# Reading a nanobody interface, one substitution at a time

The target is a DUF6894 domain-containing protein from an unclassified Bradyrhizobium.

Target sequence: MPQYRFDLIGELAARDITGHECMNDTEARRDGDLLAHRLVSEKPSLLSDRNFIIVRNDKGDEIYRAPLALH

Starting nanobody, numbered sequentially along the chain: DVQLVESGGGLVQAGGSLRLSCAASGFTFSSYAMYWGRQAPGKGREWVSGINPDGSNTAYASSVKGRFTISRDNAKNTLYLQMNNLKPEDTALYYCVKPDEKKYGWLALILGIAYWGQGTQVTVSS

Computed backbone of the complex, before any changes:
Amino acid sequence: MPQYRFDLIGELAARDITGHECMNDTEARRDGDLLAHRLVSEKPSLLSDRNFIIVRNDKGDEIYRAPLALH
Amino acid sequence: DVQLVESGGGLVQAGGSLRLSCAASGFTFSSYAMYWGRQAPGKGREWVSGINPDGSNTAYASSVKGRFTISRDNAKNTLYLQMNNLKPEDTALYYCVKPDEKKYGWLALILGIAYWGQGTQVTVSS
Repeated sequence: MPQYRFDLIGELAARDITGHECMNDTEARRDGDLLAHRLVSEKPSLLSDRNFIIVRNDKGDEIYRAPLALH
Repeated sequence: DVQLVESGGGLVQAGGSLRLSCAASGFTFSSYAMYWGRQAPGKGREWVSGINPDGSNTAYASSVKGRFTISRDNAKNTLYLQMNNLKPEDTALYYCVKPDEKKYGWLALILGIAYWGQGTQVTVSS
């Protein structure tokens, strides 16, 4: 199964050194959205249009970014 | 019970070296990313370095990159931090950190919901 990495960028930075397997890019994008929602929910100070979860594939390509923002 | 016991701290002159150790028990050590954090007097906790489960991938805070080296020995359930060219601003209580989840290891550090040891004091004099 393909491996994806989920980095936090913006006002704080954190690199995903482990990654995890997702079925495909669609599932990885969904996981990125769920992680972003969890972060805003549990730590509201991260709510900002400058903060993102960056989803990368096993080649290192950014395939998606999930904003830490309300819709 | 998760136990993390740090050792190897002490008083050292600027430019010196120390090697920190963390003995881990109560979980499958080889299955988790592990981290070093620190807390300087009057400041919040700060992440320092991280290493993935098999040791093949590492990350460092910009303030320590090139000077500190994280490593692990999964056969001995031990995490290490080699600290070279120490500076007074490295003075802190250093913590071994286990995330509570295997995915998004950094998440526990950001949310403060990880297991932290009692810490080992590193004091760097000029």

Every structure here is computed, and every effect on binding is a prediction drawn from the modelled interface, not a measurement.

## 1. K103R

The starting design is our reference, and its CDR3 residue K103 lies against the target's H20. In brief, what does arginine here do to predicted binding? It impairs it. The mutant finds no reliable placement on the target, so keeping the positive charge is apparently not enough.

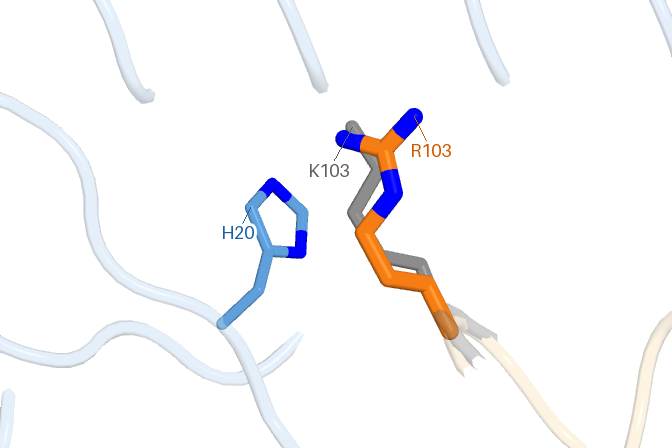
K103R beside the target's H20, with the old side chain gray, the new one orange and target residues blue. These views use one predicted model apiece and draw its polar contacts as dashes; the description keeps to bonds found in a majority of the models.

## 2. K103T

How would binding shift if the lysine touching the target's H20 became threonine? It would likely weaken. The modelled complex is again uncertain; a short, branched side chain may lack the reach.

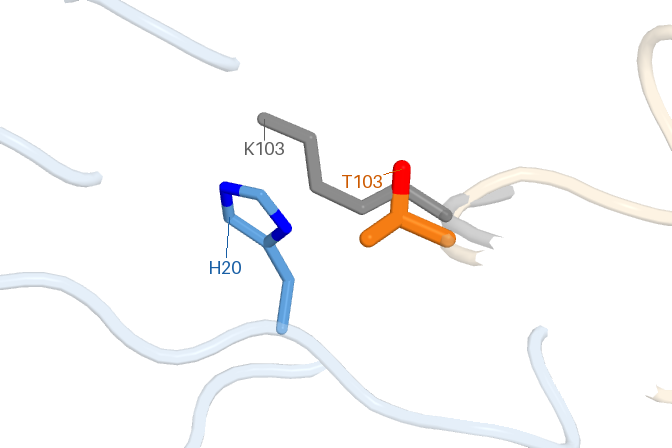
K103T near the target's H20.

## 3. G50M

The binder's G50, in CDR2, only grazes the target's I17. True or false: G50M and the reference are predicted to bind about equally? False; the mutant does far worse. No convincing complex emerges, perhaps because methionine needs room that this site lacks.

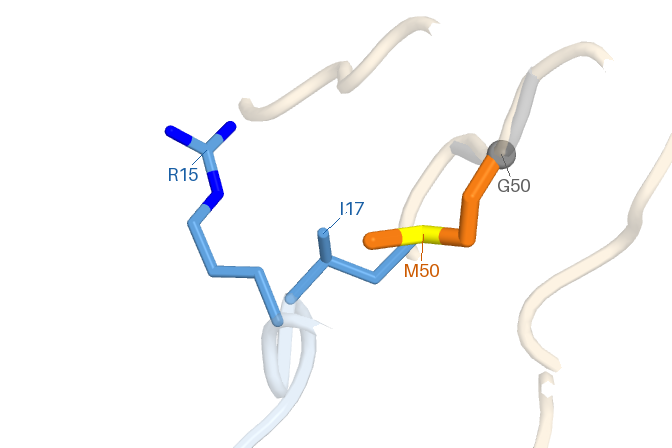
G50M laid onto the reference pose, with the target's R15 and I17.

## 4. N57D

In CDR2, N57 rests on the target's I17 and hydrogen-bonds to its backbone. What does aspartate do to predicted binding? It improves it. D57 gives up the hydrogen bond but stays against I17 and forms salt bridges with the target's R5 and R15. A negative charge probably suits this pair of arginines better than a neutral amide. The mutant becomes the reference.

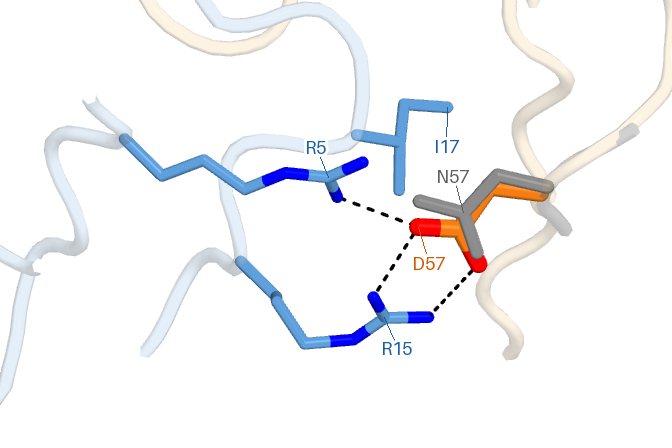
N57D with the target's R5, R15 and I17.

## 5. I113E

The binder's I113, in CDR3, has no lasting contact with the target. How would binding respond to glutamate? It would probably strengthen greatly. E113 forms a salt bridge with R38 on a target helix, which seems to outweigh sitting near the like charge of the target's E42. The reference now carries N57D/I113E.

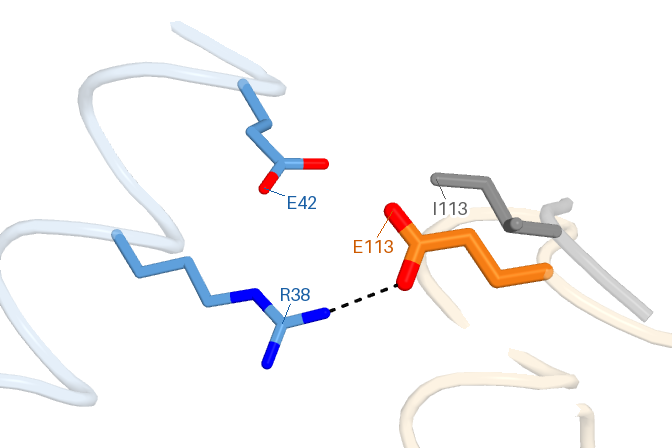
I113E with the target's R38 and E42.

## 6. K103R

In this reference, K103 still touches the target's H20. Is it true that K103R would leave predicted binding about equal? No; the mutant is far worse. Yet R103 keeps the H20 contact, and the binder's L107 adds one with the target's R38, so the contacts do not explain the loss.

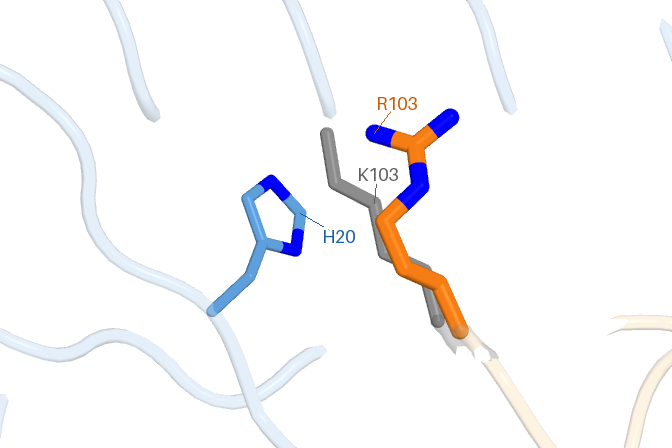
K103R next to the target's H20.

## 7. E101D

In CDR3, E101 makes a salt bridge with the target's R38. What does the shorter aspartate do to predicted binding? It impairs it badly. D101 has no stable target contact, presumably because it cannot reach R38. The binder's Y104 gains a hydrogen bond to the target's H20 and L107 meets R38, but N52 loses its hydrogen bond, and P53 and I110 each lose a contact.

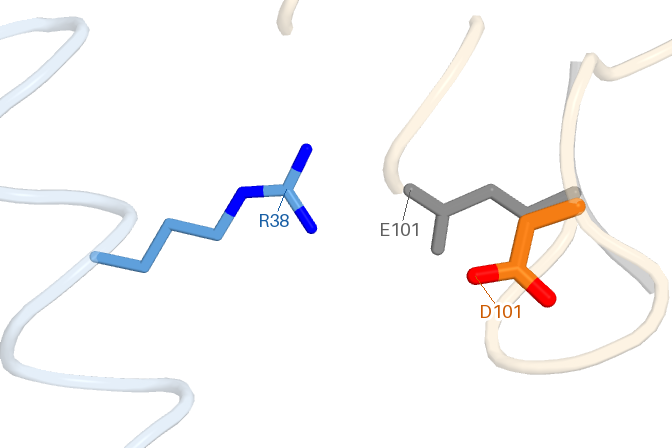
E101D and the target's R38.

## 8. N52D

In CDR2, N52 leans on the target's I17 and hydrogen-bonds to its backbone. How would binding change with aspartate? It would likely weaken sharply, and the mutant has no trustworthy pose. Aspartate's side chain cannot donate a hydrogen bond as asparagine's can, and it may also be repelled by the binder's D57.

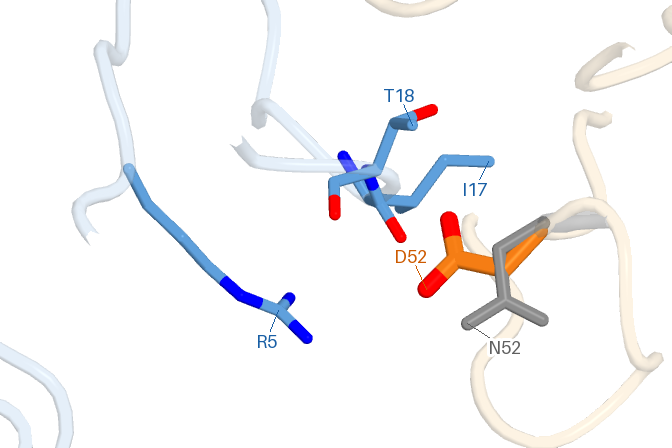
N52D laid onto the reference pose, with the target's R5, I17 and T18.

## 9. L107F

In CDR3, L107 nestles against L35 and L39 of the target's helix. True or false: L107F is predicted to bind about as well as the reference? False; it binds worse. F107 keeps only L35. The binder's W47 and I110 gain contacts, while N52 and P53 lose theirs with the target's I17 and T18, suggesting that the bulkier ring shifts the whole binder.

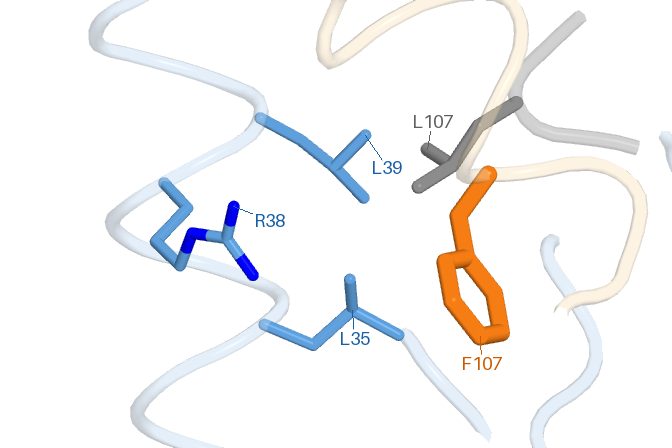
L107F with the target's L35, R38 and L39.

## 10. I51K

The binder's I51, in CDR2, just brushes the target's I17. Does lysine affect predicted binding? Not appreciably. K51 is just as marginal a contact, so the target probably senses little of this side chain. The reference keeps isoleucine.

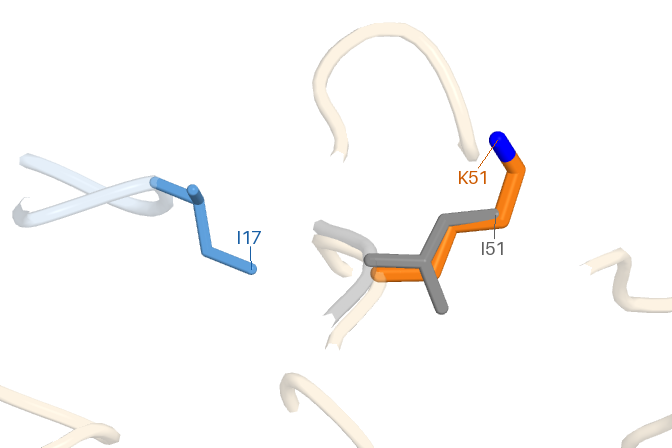
I51K near the target's I17.

## 11. E101Y

How would binding shift if the binder's E101, paired with the target's R38, became tyrosine? It would likely weaken. Y101 merely skims R38. The binder's P53, I110 and L111 each lose a contact, though I110 picks up the target's K43. Taken with E101D, this suggests that the salt bridge needs both charge and length.

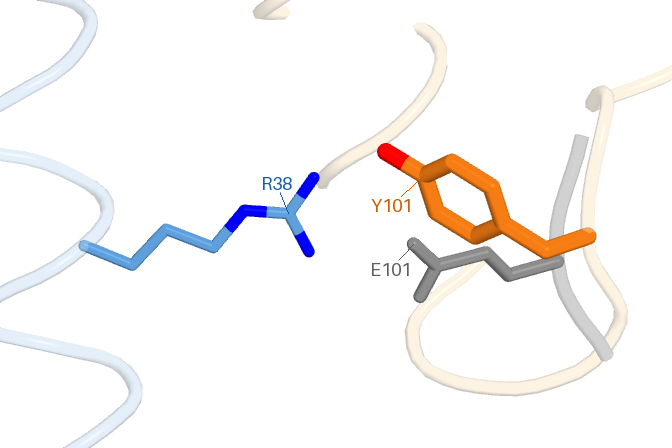
E101Y and the target's R38.

## 12. A59G

In CDR2, A59 lightly touches the target's R15 and I17. Can we claim that A59G and the reference bind about equally in the prediction? We cannot; the mutant is far worse and has no dependable pose. Glycine may loosen the backbone beside the binder's T58, which hydrogen-bonds to R15.

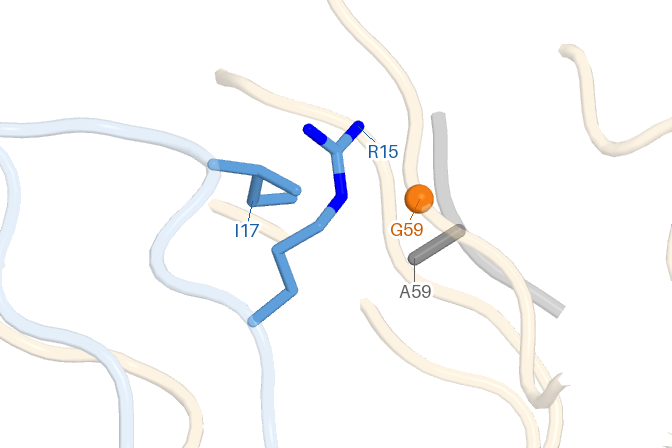
A59G with the target's R15 and I17.

## 13. L109F

The binder's L109, in CDR3, makes no consistent target contact. What does phenylalanine do to predicted binding? It improves it. F109 makes no consistent contact either, so the interface offers no explanation, though the ring might steady the loop. The reference now carries N57D/L109F/I113E.

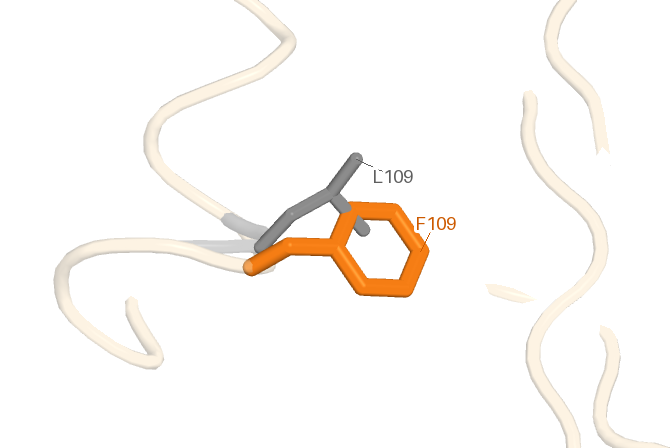
L109F, with no target residue close enough to be drawn.

## 14. I110M

In CDR3, I110 sits against the target's L8 and L12. How would binding respond to methionine? It would likely weaken a great deal. M110 keeps L12 and makes a backbone hydrogen bond to the target's K43, but leaves L8. The binder's N52 also loses its hydrogen bond, and P53 its contact. Branched isoleucine may seat the loop better than a flexible chain does.

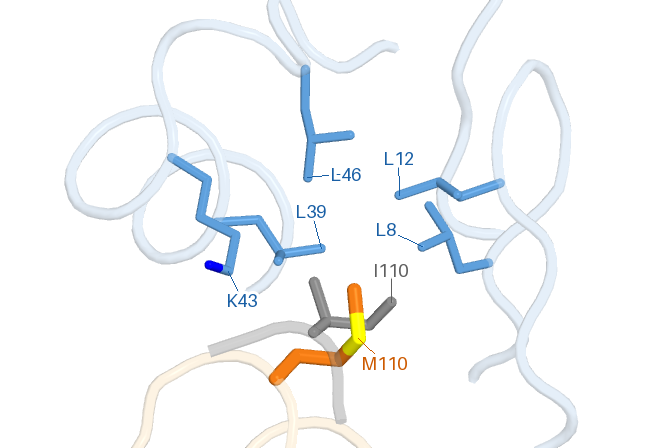
I110M with the target's L8, L12, L39, K43 and L46.

## 15. W106Y

In CDR3, W106 hydrogen-bonds to the backbone of the target's F6 and contacts its L8, A14, D16, L35, L39 and I53. True or false: W106Y leaves predicted binding about equal? False; the mutant binds better.

Y106 keeps the hydrogen bond along with L8, A14 and D16, and adds the target's R15. It lets go of L35, L39 and I53, and the binder's I110 loses the target's L12. The contacts alone do not explain the gain, but the smaller ring may fit with less strain. The reference now carries N57D/W106Y/L109F/I113E.

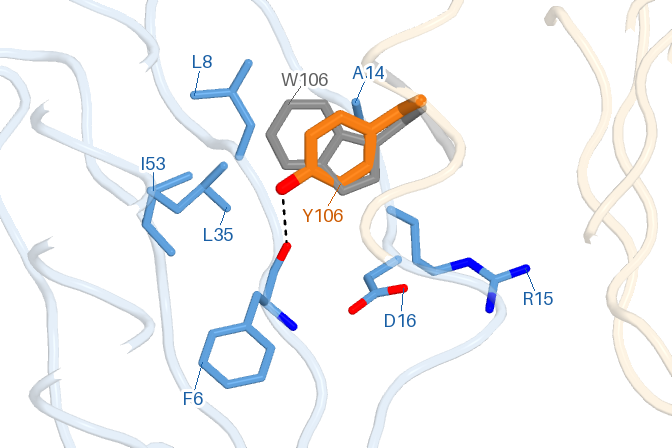
W106Y among the target's F6, L8, A14, R15, D16, L35 and I53.

## 16. K103G

The binder's K103 still rests on the target's H20. What does removing its side chain do to predicted binding? It impairs it severely. G103 hardly reaches the target's T18 and H20. The binder's P53 and L107 lose contacts, although I110 regains one. As with threonine, a long side chain appears to be missed.

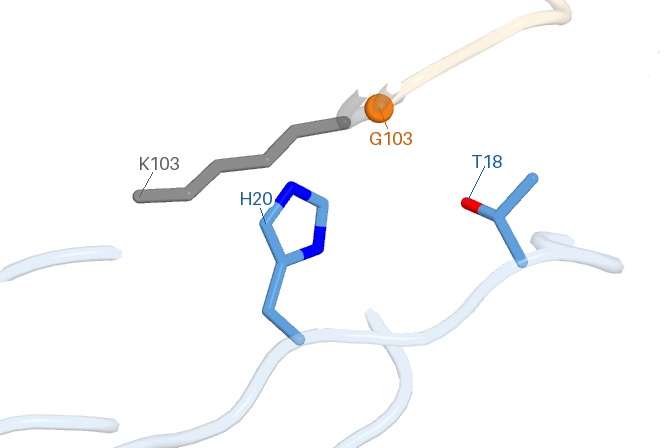
K103G with the target's T18 and H20.

## 17. Y104T

In CDR3, Y104 presses against the target's F6, H20 and L35. How would binding shift with threonine? It would likely fall steeply. T104 only grazes the target's L35 and R38, and the contacts of the binder's P53, Y106, L107 and I110 change. Threonine is probably too small to fill the space that the ring occupied.

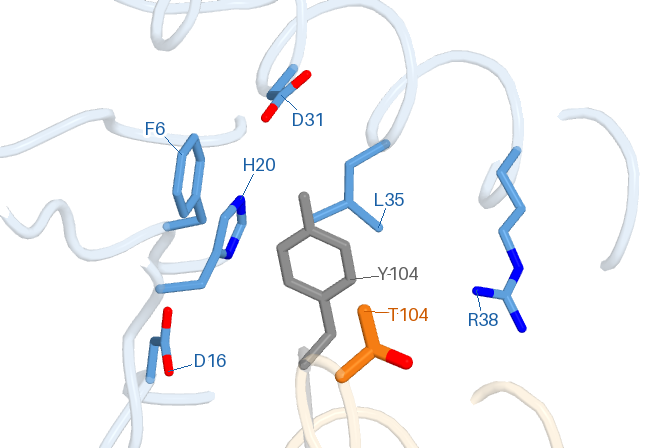
Y104T with the target's F6, D16, H20, D31, L35 and R38.

## 18. I51L

The binder's I51 remains at the fringe of the target's I17. Is it true that I51L and the reference are predicted to bind about equally? It is. L51 touches I17 just as faintly, which again suggests a tolerant position. The reference is unchanged.

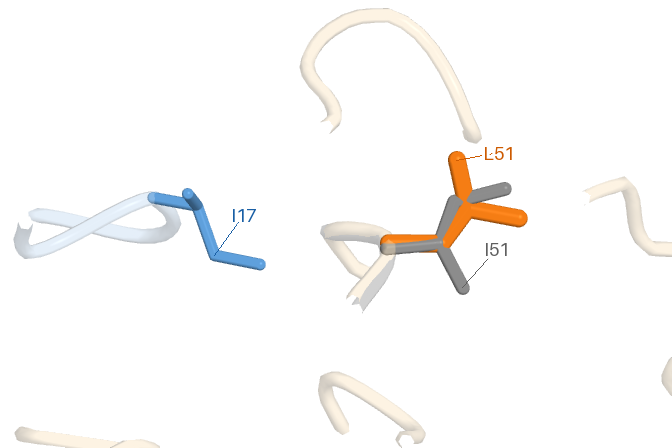
I51L near the target's I17.

## 19. K103R

With K103 against the target's H20 in the present reference, what does arginine do to predicted binding? It has essentially no effect. R103 keeps that contact, and the reference keeps lysine. The same substitution hurt two earlier designs, so its cost seems to depend on the rest of the binder, in a way the contacts do not reveal.

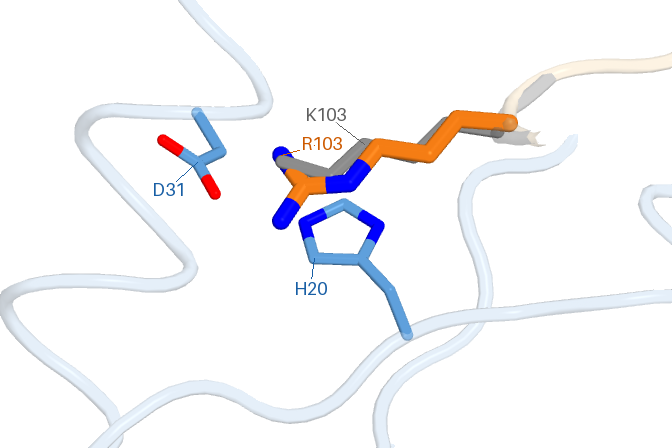
K103R with the target's H20 and D31.

## What this target asks of a binder

The best design carries N57D/W106Y/L109F/I113E. Its interface is modelled with confidence, and it is predicted to bind far better than the starting nanobody.

Its sequence: DVQLVESGGGLVQAGGSLRLSCAASGFTFSSYAMYWGRQAPGKGREWVSGINPDGSDTAYASSVKGRFTISRDNAKNTLYLQMNNLKPEDTALYYCVKPDEKKYGYLAFILGEAYWGQGTQVTVSS

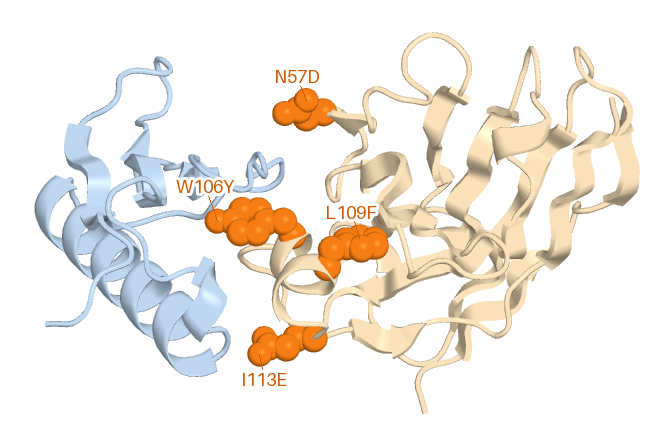
The whole final complex, with the target pale blue, the binder pale orange and the side chains that differ from the start as orange spheres.

The predictions favor acidic side chains that can reach the target's arginines: D57 for R5 and R15, and E101 and E113 for R38. Along the target's R15 to T18 loop, they favor a neutral asparagine at binder position 52, glycine at 50 and alanine at 59. The binder's Y35, P53 and T58 also contact this loop but were not varied.

In CDR3, the predictions favor aromatic and branched side chains on the target's largely hydrophobic surface. Y104 covers F6, H20 and L35, while Y106 hydrogen-bonds to the F6 backbone and lies against L8 and A14 to D16. L107 meets L35, I110 meets L8, and the untested L111 meets L39, E42 and K43. Lysine is the safest choice at binder position 103, beside the target's H20. Phenylalanine at 109 helps without a steady contact, and position 51 tolerates both substitutions tried.

The same predictions argue against shortening binder residues 101, 103 or 104, removing the charge at 101 or adding one at 52. They also disfavor bulk at 50 or 107, and flexible replacements at 59 or 110.